Recognition of the SBT2.2 inhibitor I9 domain by a nanobody

A tyrosine stood among the arginines of one helix in the inhibitor I9 domain of the Arabidopsis thaliana subtilisin-like protease SBT2.2. That helix, a glutamate-bearing helix and the stretch between them formed the site for a 121-residue nanobody. Every structure here was predicted, and every binding outcome was inferred from those models without measurement.

Target sequence: VYIVTLRQASSLHLFQQEAEEVKRVRDQSKHGDTSKFTRPKLQPRNISRSRYWRSRRSAIAQAHDSLLRNALKGEKYIKLYSFHYLINGFAVFVSSQQAETLSRRREVANIVLDFSVRTA

Starting nanobody: QVQLVETGGGLVQPGGSLRLSCTASGFTFYTRNMNWVRQAPGKGLEWLSSIMAFRDDTTYADSVKGRFTISRDNAKNTLYLQMNSLQPDDTAVYFCARAVVYGNELYYTYWGQGTQVTVSS

This is the structural model for those sequences.
Amino acid sequence: VYIVTLRQASSLHLFQQEAEEVKRVRDQSKHGDTSKFTRPKLQPRNISRSRYWRSRRSAIAQAHDSLLRNALKGEKYIKLYSFHYLINGFAVFVSSQQAETLSRRREVANIVLDFSVRTA
Amino acid sequence: QVQLVETGGGLVQPGGSLRLSCTASGFTFYTRNMNWVRQAPGKGLEWLSSIMAFRDDTTYADSVKGRFTISRDNAKNTLYLQMNSLQPDDTAVYFCARAVVYGNELYYTYWGQGTQVTVSS
């Protein structure tokens, strides 16, 4: 089993970037009226945060499936699960040759062989 | 650096159609909520439509529902607004805006320069 880490941001990293952006526009509002574009009353109500987070998780997993499908082109593999929160990556059962093929993809930051034992 | 550039504005007769484009750069486009907002002469900002990150869920203001269609092409990093059945009251500067969901609200964190749409006979 290989653990594949991608260069794209995890859910946590995206959240941190977004929090910084909101802080920036709030700070700009405090220092002047030129920040007319920061008011939430100009936008639709009832935006579901839980639906937003589930969509993010689902899209990250779909990108993992697309990467595997495109890189391995009809070869057999088993994706075990997708990581989205702390890292953007997935666990996959592939041959060492298939792992090397994945490692050449632009999206892949790192691949390690997982010798994980079922201990906490 | 984040950039949003609107194009496709212009002069159109009542009943006509236009398609606005907004080309995005400096960020991972599909991960961000995108919006169209307009400002008519002498009026405040009016939210028109949103397309949410990831699943591309869309919402519309009542004033444009059924006439305007928001869409995005994530491969081209481009947001679109198809505007049909245009009327003089649609005359405005149209802005593309990126937003963040925070506390169940959208915060507009980046704006384009806007494109002028004029509906006149």

Residues were numbered sequentially along each chain, not by an antibody scheme. In the starting model, the binder's CDR3 reached from target E21 and V25 to I47 and Y52, while its framework lay against target F37, L42 and P44. Each mutant was built on and compared with the reference, the best design up to that point. All mutations were in the binder.

In R55S+V101L, the original CDR2 arginine had rested on target S55, and the CDR3 valine on target I47 and Y52. The calculation suggested better binding, and the mutant became the reference. Binder S55 only grazed target S55, while L101 kept both of the valine's partners and added target R49. The longer leucine may have filled the space better, and shedding a positive charge may have suited the arginine-rich helix, but neither mutation was tested alone.

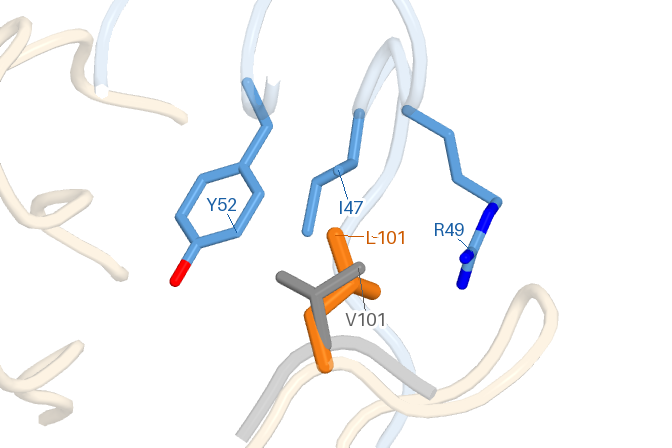
V101L is shown with the old side chain in gray, the new one in orange, and target I47, R49 and Y52 in blue. Throughout, dashed lines are the polar contacts of just the one model drawn; a bond that most other predictions lack is treated as absent in the text.

Y108F removed the hydroxyl from a CDR3 tyrosine that lay against target L42 and hydrogen-bonded to its backbone. Predicted affinity was neither raised nor lowered, and the reference stood. The phenylalanine settled against target P40 instead, so the hydrogen bond appeared dispensable, perhaps because the ring could pack elsewhere on the loop.

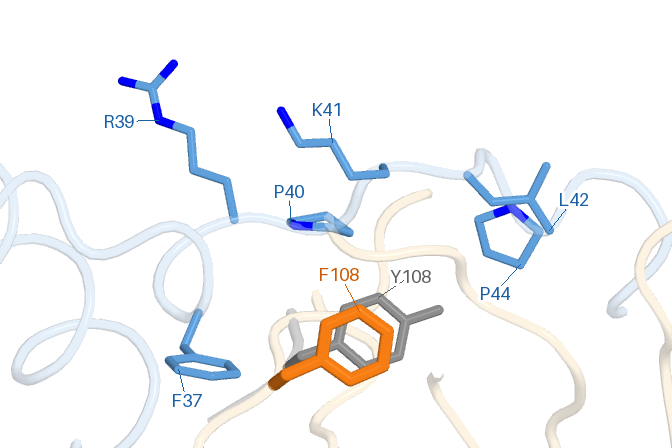
Y108F is shown with target F37, R39, P40, K41, L42 and P44.

R98H+V100Y altered a CDR3 arginine that formed a salt bridge with target E21 and a valine that sat against target E18, E21 and V22. The mutant was predicted to lose on binding by a wide margin and was set aside. It could not be placed reliably on the target, so no new contacts could be assigned. Histidine, shorter and mostly neutral, probably could not sustain the salt bridge, and tyrosine may have crowded the helix. Either or both could have been responsible.

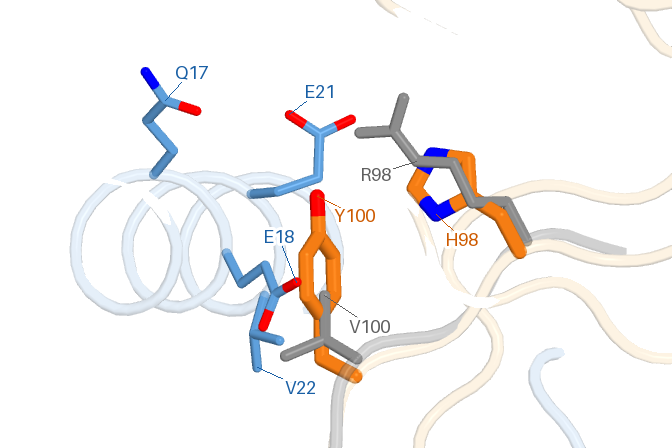
R98H+V100Y is shown with target Q17, E18, E21 and V22.

E105A+T109S shortened two CDR3 side chains. The glutamate had touched target Q43, while the threonine had packed against target E21 and V25 and made hydrogen bonds to E21 and, through its backbone, R24. Computed affinity was severely compromised, and the reference was kept. The binder shifted, A105 had no stable partner, and S109 retained both hydrogen bonds but lost V25. This hinted that the threonine methyl group mattered, although E105A may have shared the blame.

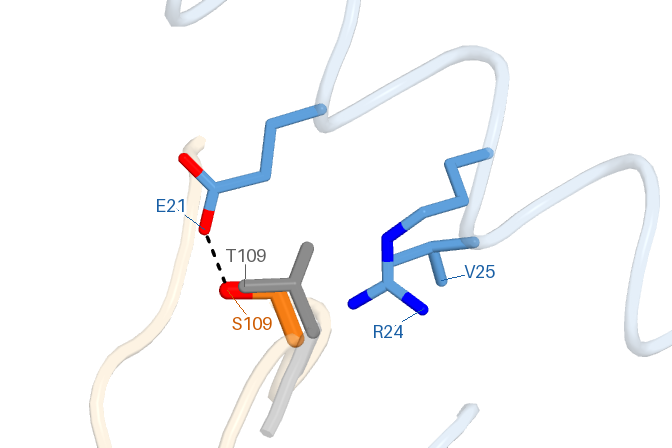
T109S is shown with target E21, R24 and V25.

Y108F+T109A changed the tyrosine at target L42 together with that same threonine at target E21, R24 and V25. Modelling suggested far poorer binding, and the pair was dropped. No dependable arrangement of the complex emerged. Because Y108F alone had been neutral, suspicion fell on T109A, which removed both the hydroxyl and the methyl branch that had faced the helix.

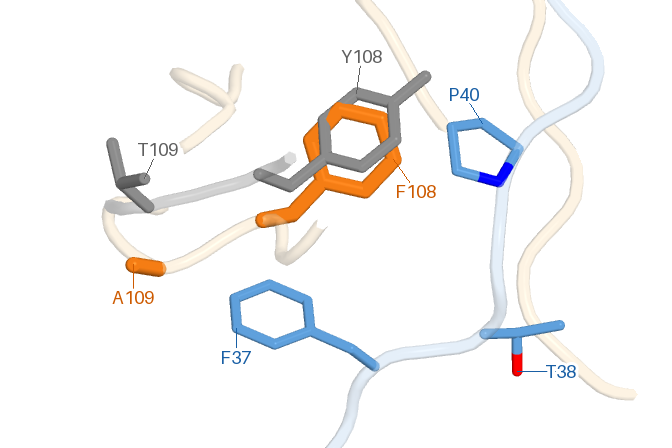
Y108F+T109A is shown near target F37, T38 and P40, with the old binder laid onto the new pose.

N33W put a large aromatic ring in place of a CDR1 asparagine that touched target Y52. Predicted affinity was raised, and this mutant became the reference. The tryptophan met the same tyrosine, and binder M52 gained contact with target R51. The indole probably offered Y52 a broader nonpolar surface than the small amide had.

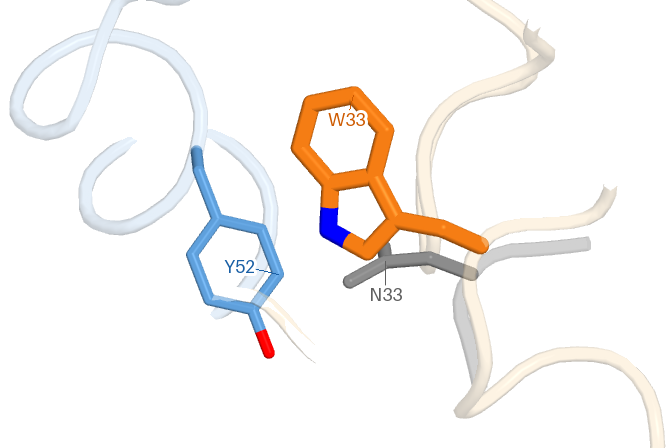
N33W is shown with target Y52.

W33V+M52I exchanged that tryptophan on target Y52, and a CDR2 methionine on target R51 and Y52, for branched aliphatic residues. The mutant was predicted to lose narrowly on binding and was not retained. V33 still reached Y52, and I52 touched target I47, R51, Y52 and S55. The isoleucine's wider contacts may not have made up for the missing ring, although the two effects were not separated.

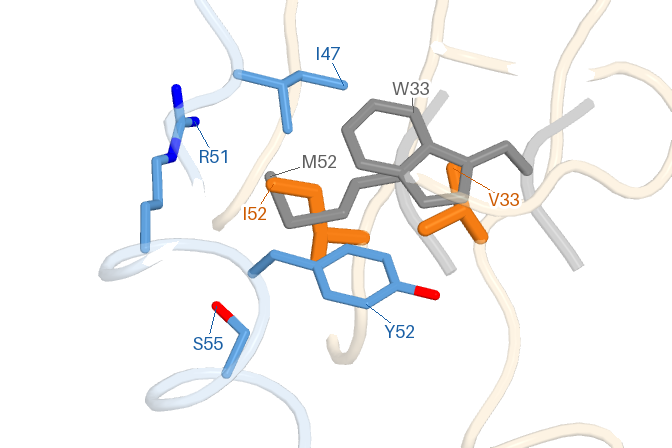
W33V+M52I is shown with target I47, R51, Y52 and S55.

Y107W+Y108I replaced adjacent CDR3 tyrosines, the first lying against target V22 and hydrogen-bonded to R26, the second engaging target L42. Modelled affinity was essentially unaltered, leaving the reference in place. W107 contacted target V22, P40 and K41, while I108 packed against P40 and L42 and made a backbone hydrogen bond with P40. These gains may have offset the contacts lost with target R26 and Q43.

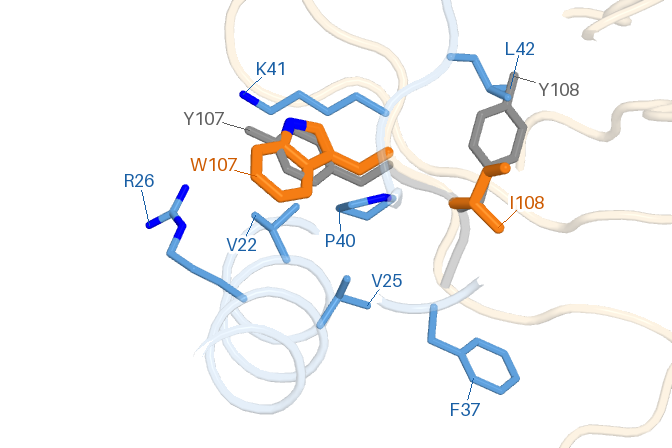
Y107W+Y108I is shown with target V22, V25, R26, F37, P40, K41 and L42.

Y30H+Y108F changed a CDR1 tyrosine that brushed target Q8, along with the tyrosine bonded to the backbone of target L42. The prediction indicated unchanged binding, and neither mutation was kept. H30 found no lasting partner, and F108 lay against target K41 and L42. Position 30 apparently had little to lose, and nonpolar packing again seemed sufficient at 108.

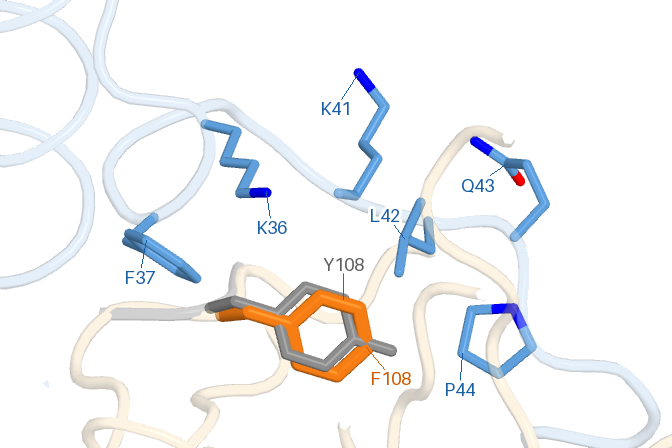
Y108F is shown with target K36, F37, K41, L42, Q43 and P44.

Y30N placed a small amide where the tyrosine had skimmed target Q8. Expected affinity neither rose nor fell, so the reference remained. The binder shifted, and N30 made only glancing contact with target Q8, A59 and A63, as might be expected of a position on the rim of the interface.

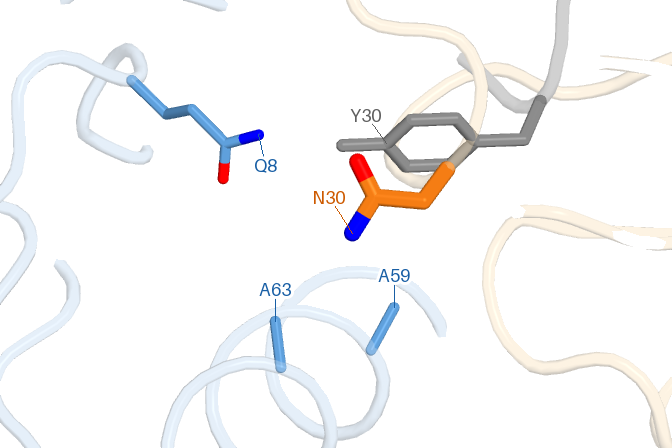
Y30N is shown with target Q8, A59 and A63.

A53P introduced proline at a CDR2 alanine that touched target Y52. The mutant was predicted to tie with the reference on binding and was not adopted. Proline preserved the contact, which suggested that the loop could accommodate the more rigid residue without profiting from it.

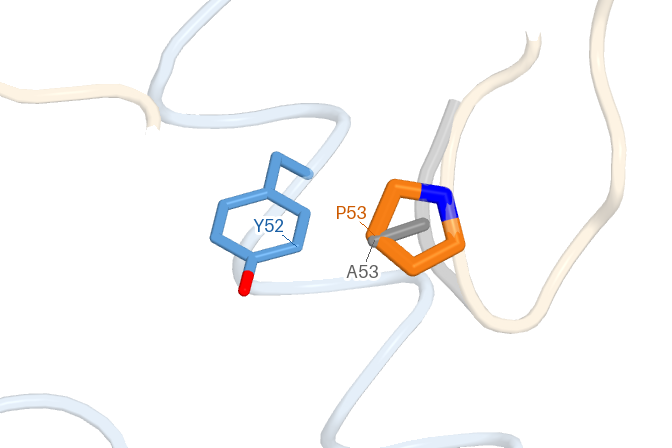
A53P is shown with target Y52.

S50L+N104E altered a CDR2 serine just within reach of target P44 and a CDR3 asparagine resting on target R49. Computed affinity was about the same, and the reference held. L50 packed against P44, and E104 lay against R49 without forming a salt bridge. The contacts did not explain why the added packing brought no benefit.

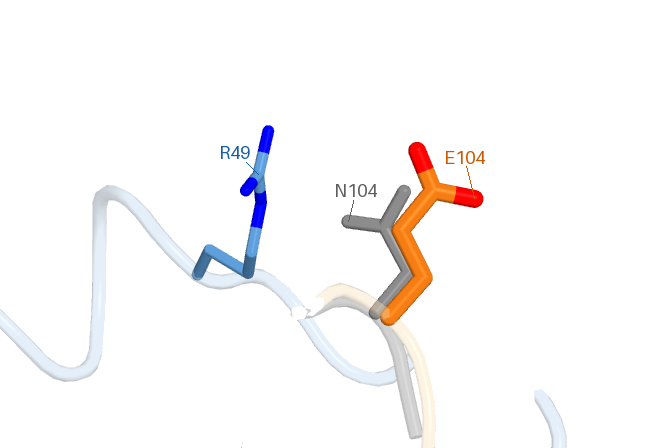
N104E is shown with target R49.

G103N+Y108F gave a side chain to a CDR3 glycine that grazed target R49, and again removed the hydroxyl beside target L42. The models suggested unchanged binding, and the mutant was left behind. N103 made no consistent contact, while F108 stayed on L42. The added amide seemed to be neither used nor in the way.

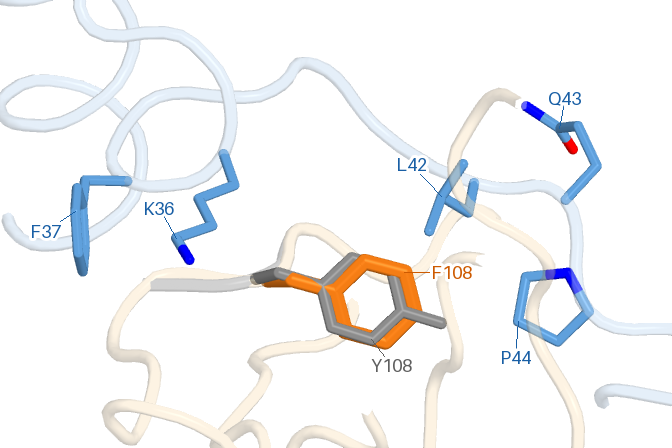
Y108F is shown with target K36, F37, L42, Q43 and P44.

R32F+N104D replaced a CDR1 arginine salt-bridged to target E21 and the asparagine on target R49. Predicted affinity was slightly raised, making this the new reference. F32 had no steady partner, D104 only brushed target I47 and R49, and binder T109 lost its hydrogen bond to E21, so the contacts did not account for the gain. A more negative binder may have suited the basic target, but neither mutation could be credited alone.

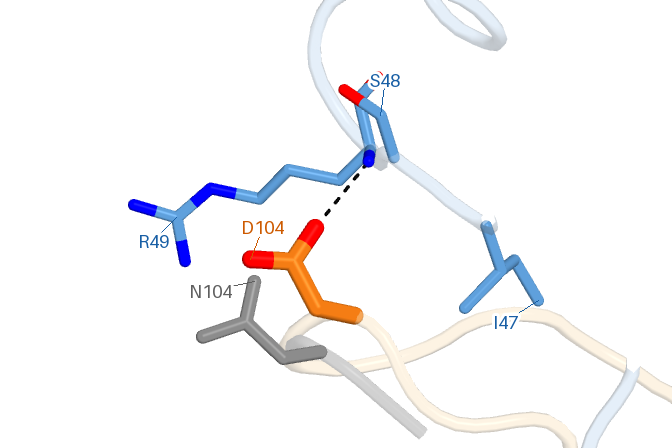
N104D is shown with target I47, S48 and R49.

Y107F took the hydroxyl from the tyrosine that lay on target V22 and hydrogen-bonded to target R26. A tie on binding was predicted, and the reference was retained. F107 packed against both residues, which suggested that ring contact could stand in for the hydrogen bond.

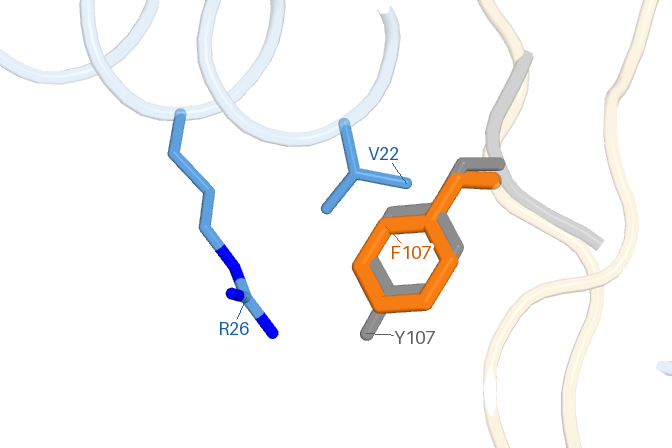
Y107F is shown with target V22 and R26.

The best design of the series carried R32F+N33W+R55S+V101L+N104D. It was predicted to bind far better than the starting nanobody, although its interface was modelled with only moderate confidence.

Final nanobody: QVQLVETGGGLVQPGGSLRLSCTASGFTFYTFWMNWVRQAPGKGLEWLSSIMAFSDDTTYADSVKGRFTISRDNAKNTLYLQMNSLQPDDTAVYFCARAVLYGDELYYTYWGQGTQVTVSS

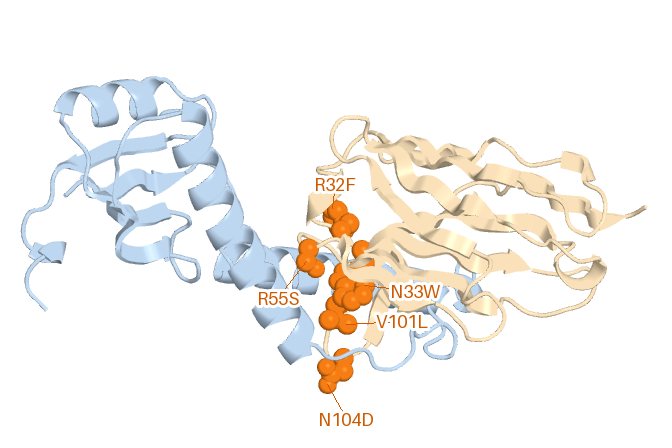
The final complex is shown with the target in pale blue, the binder in pale orange, and the side chains that differ from the start as orange spheres.

Overall, the predictions favored generous nonpolar cover for target Y52 and its neighbors. Tryptophan at binder position 33 had the clearest support, with M52, F54 and L101 alongside it. On the glutamate-bearing helix, they favored keeping binder R98 for its salt bridge to target E21, a compact valine at 100, and threonine at 109 against target V25. The paired mutations that disturbed these three positions gave the largest predicted losses, which made a short, uncharged residue at 98, bulk at 100 and a smaller residue at 109 the changes to avoid.

The target stretch from F37 to P44 was covered by the binder's hydrophobic L45, W47, L106, Y108 and W111. Binder position 107 accepted other aromatic rings, and 108 accepted phenylalanine or isoleucine, with neither needing its hydroxyl. Mutations at 30, 50, 53 and 103 made little difference. More tentatively, the predictions favored less positive charge around this core, with no arginine at binder positions 32 and 55.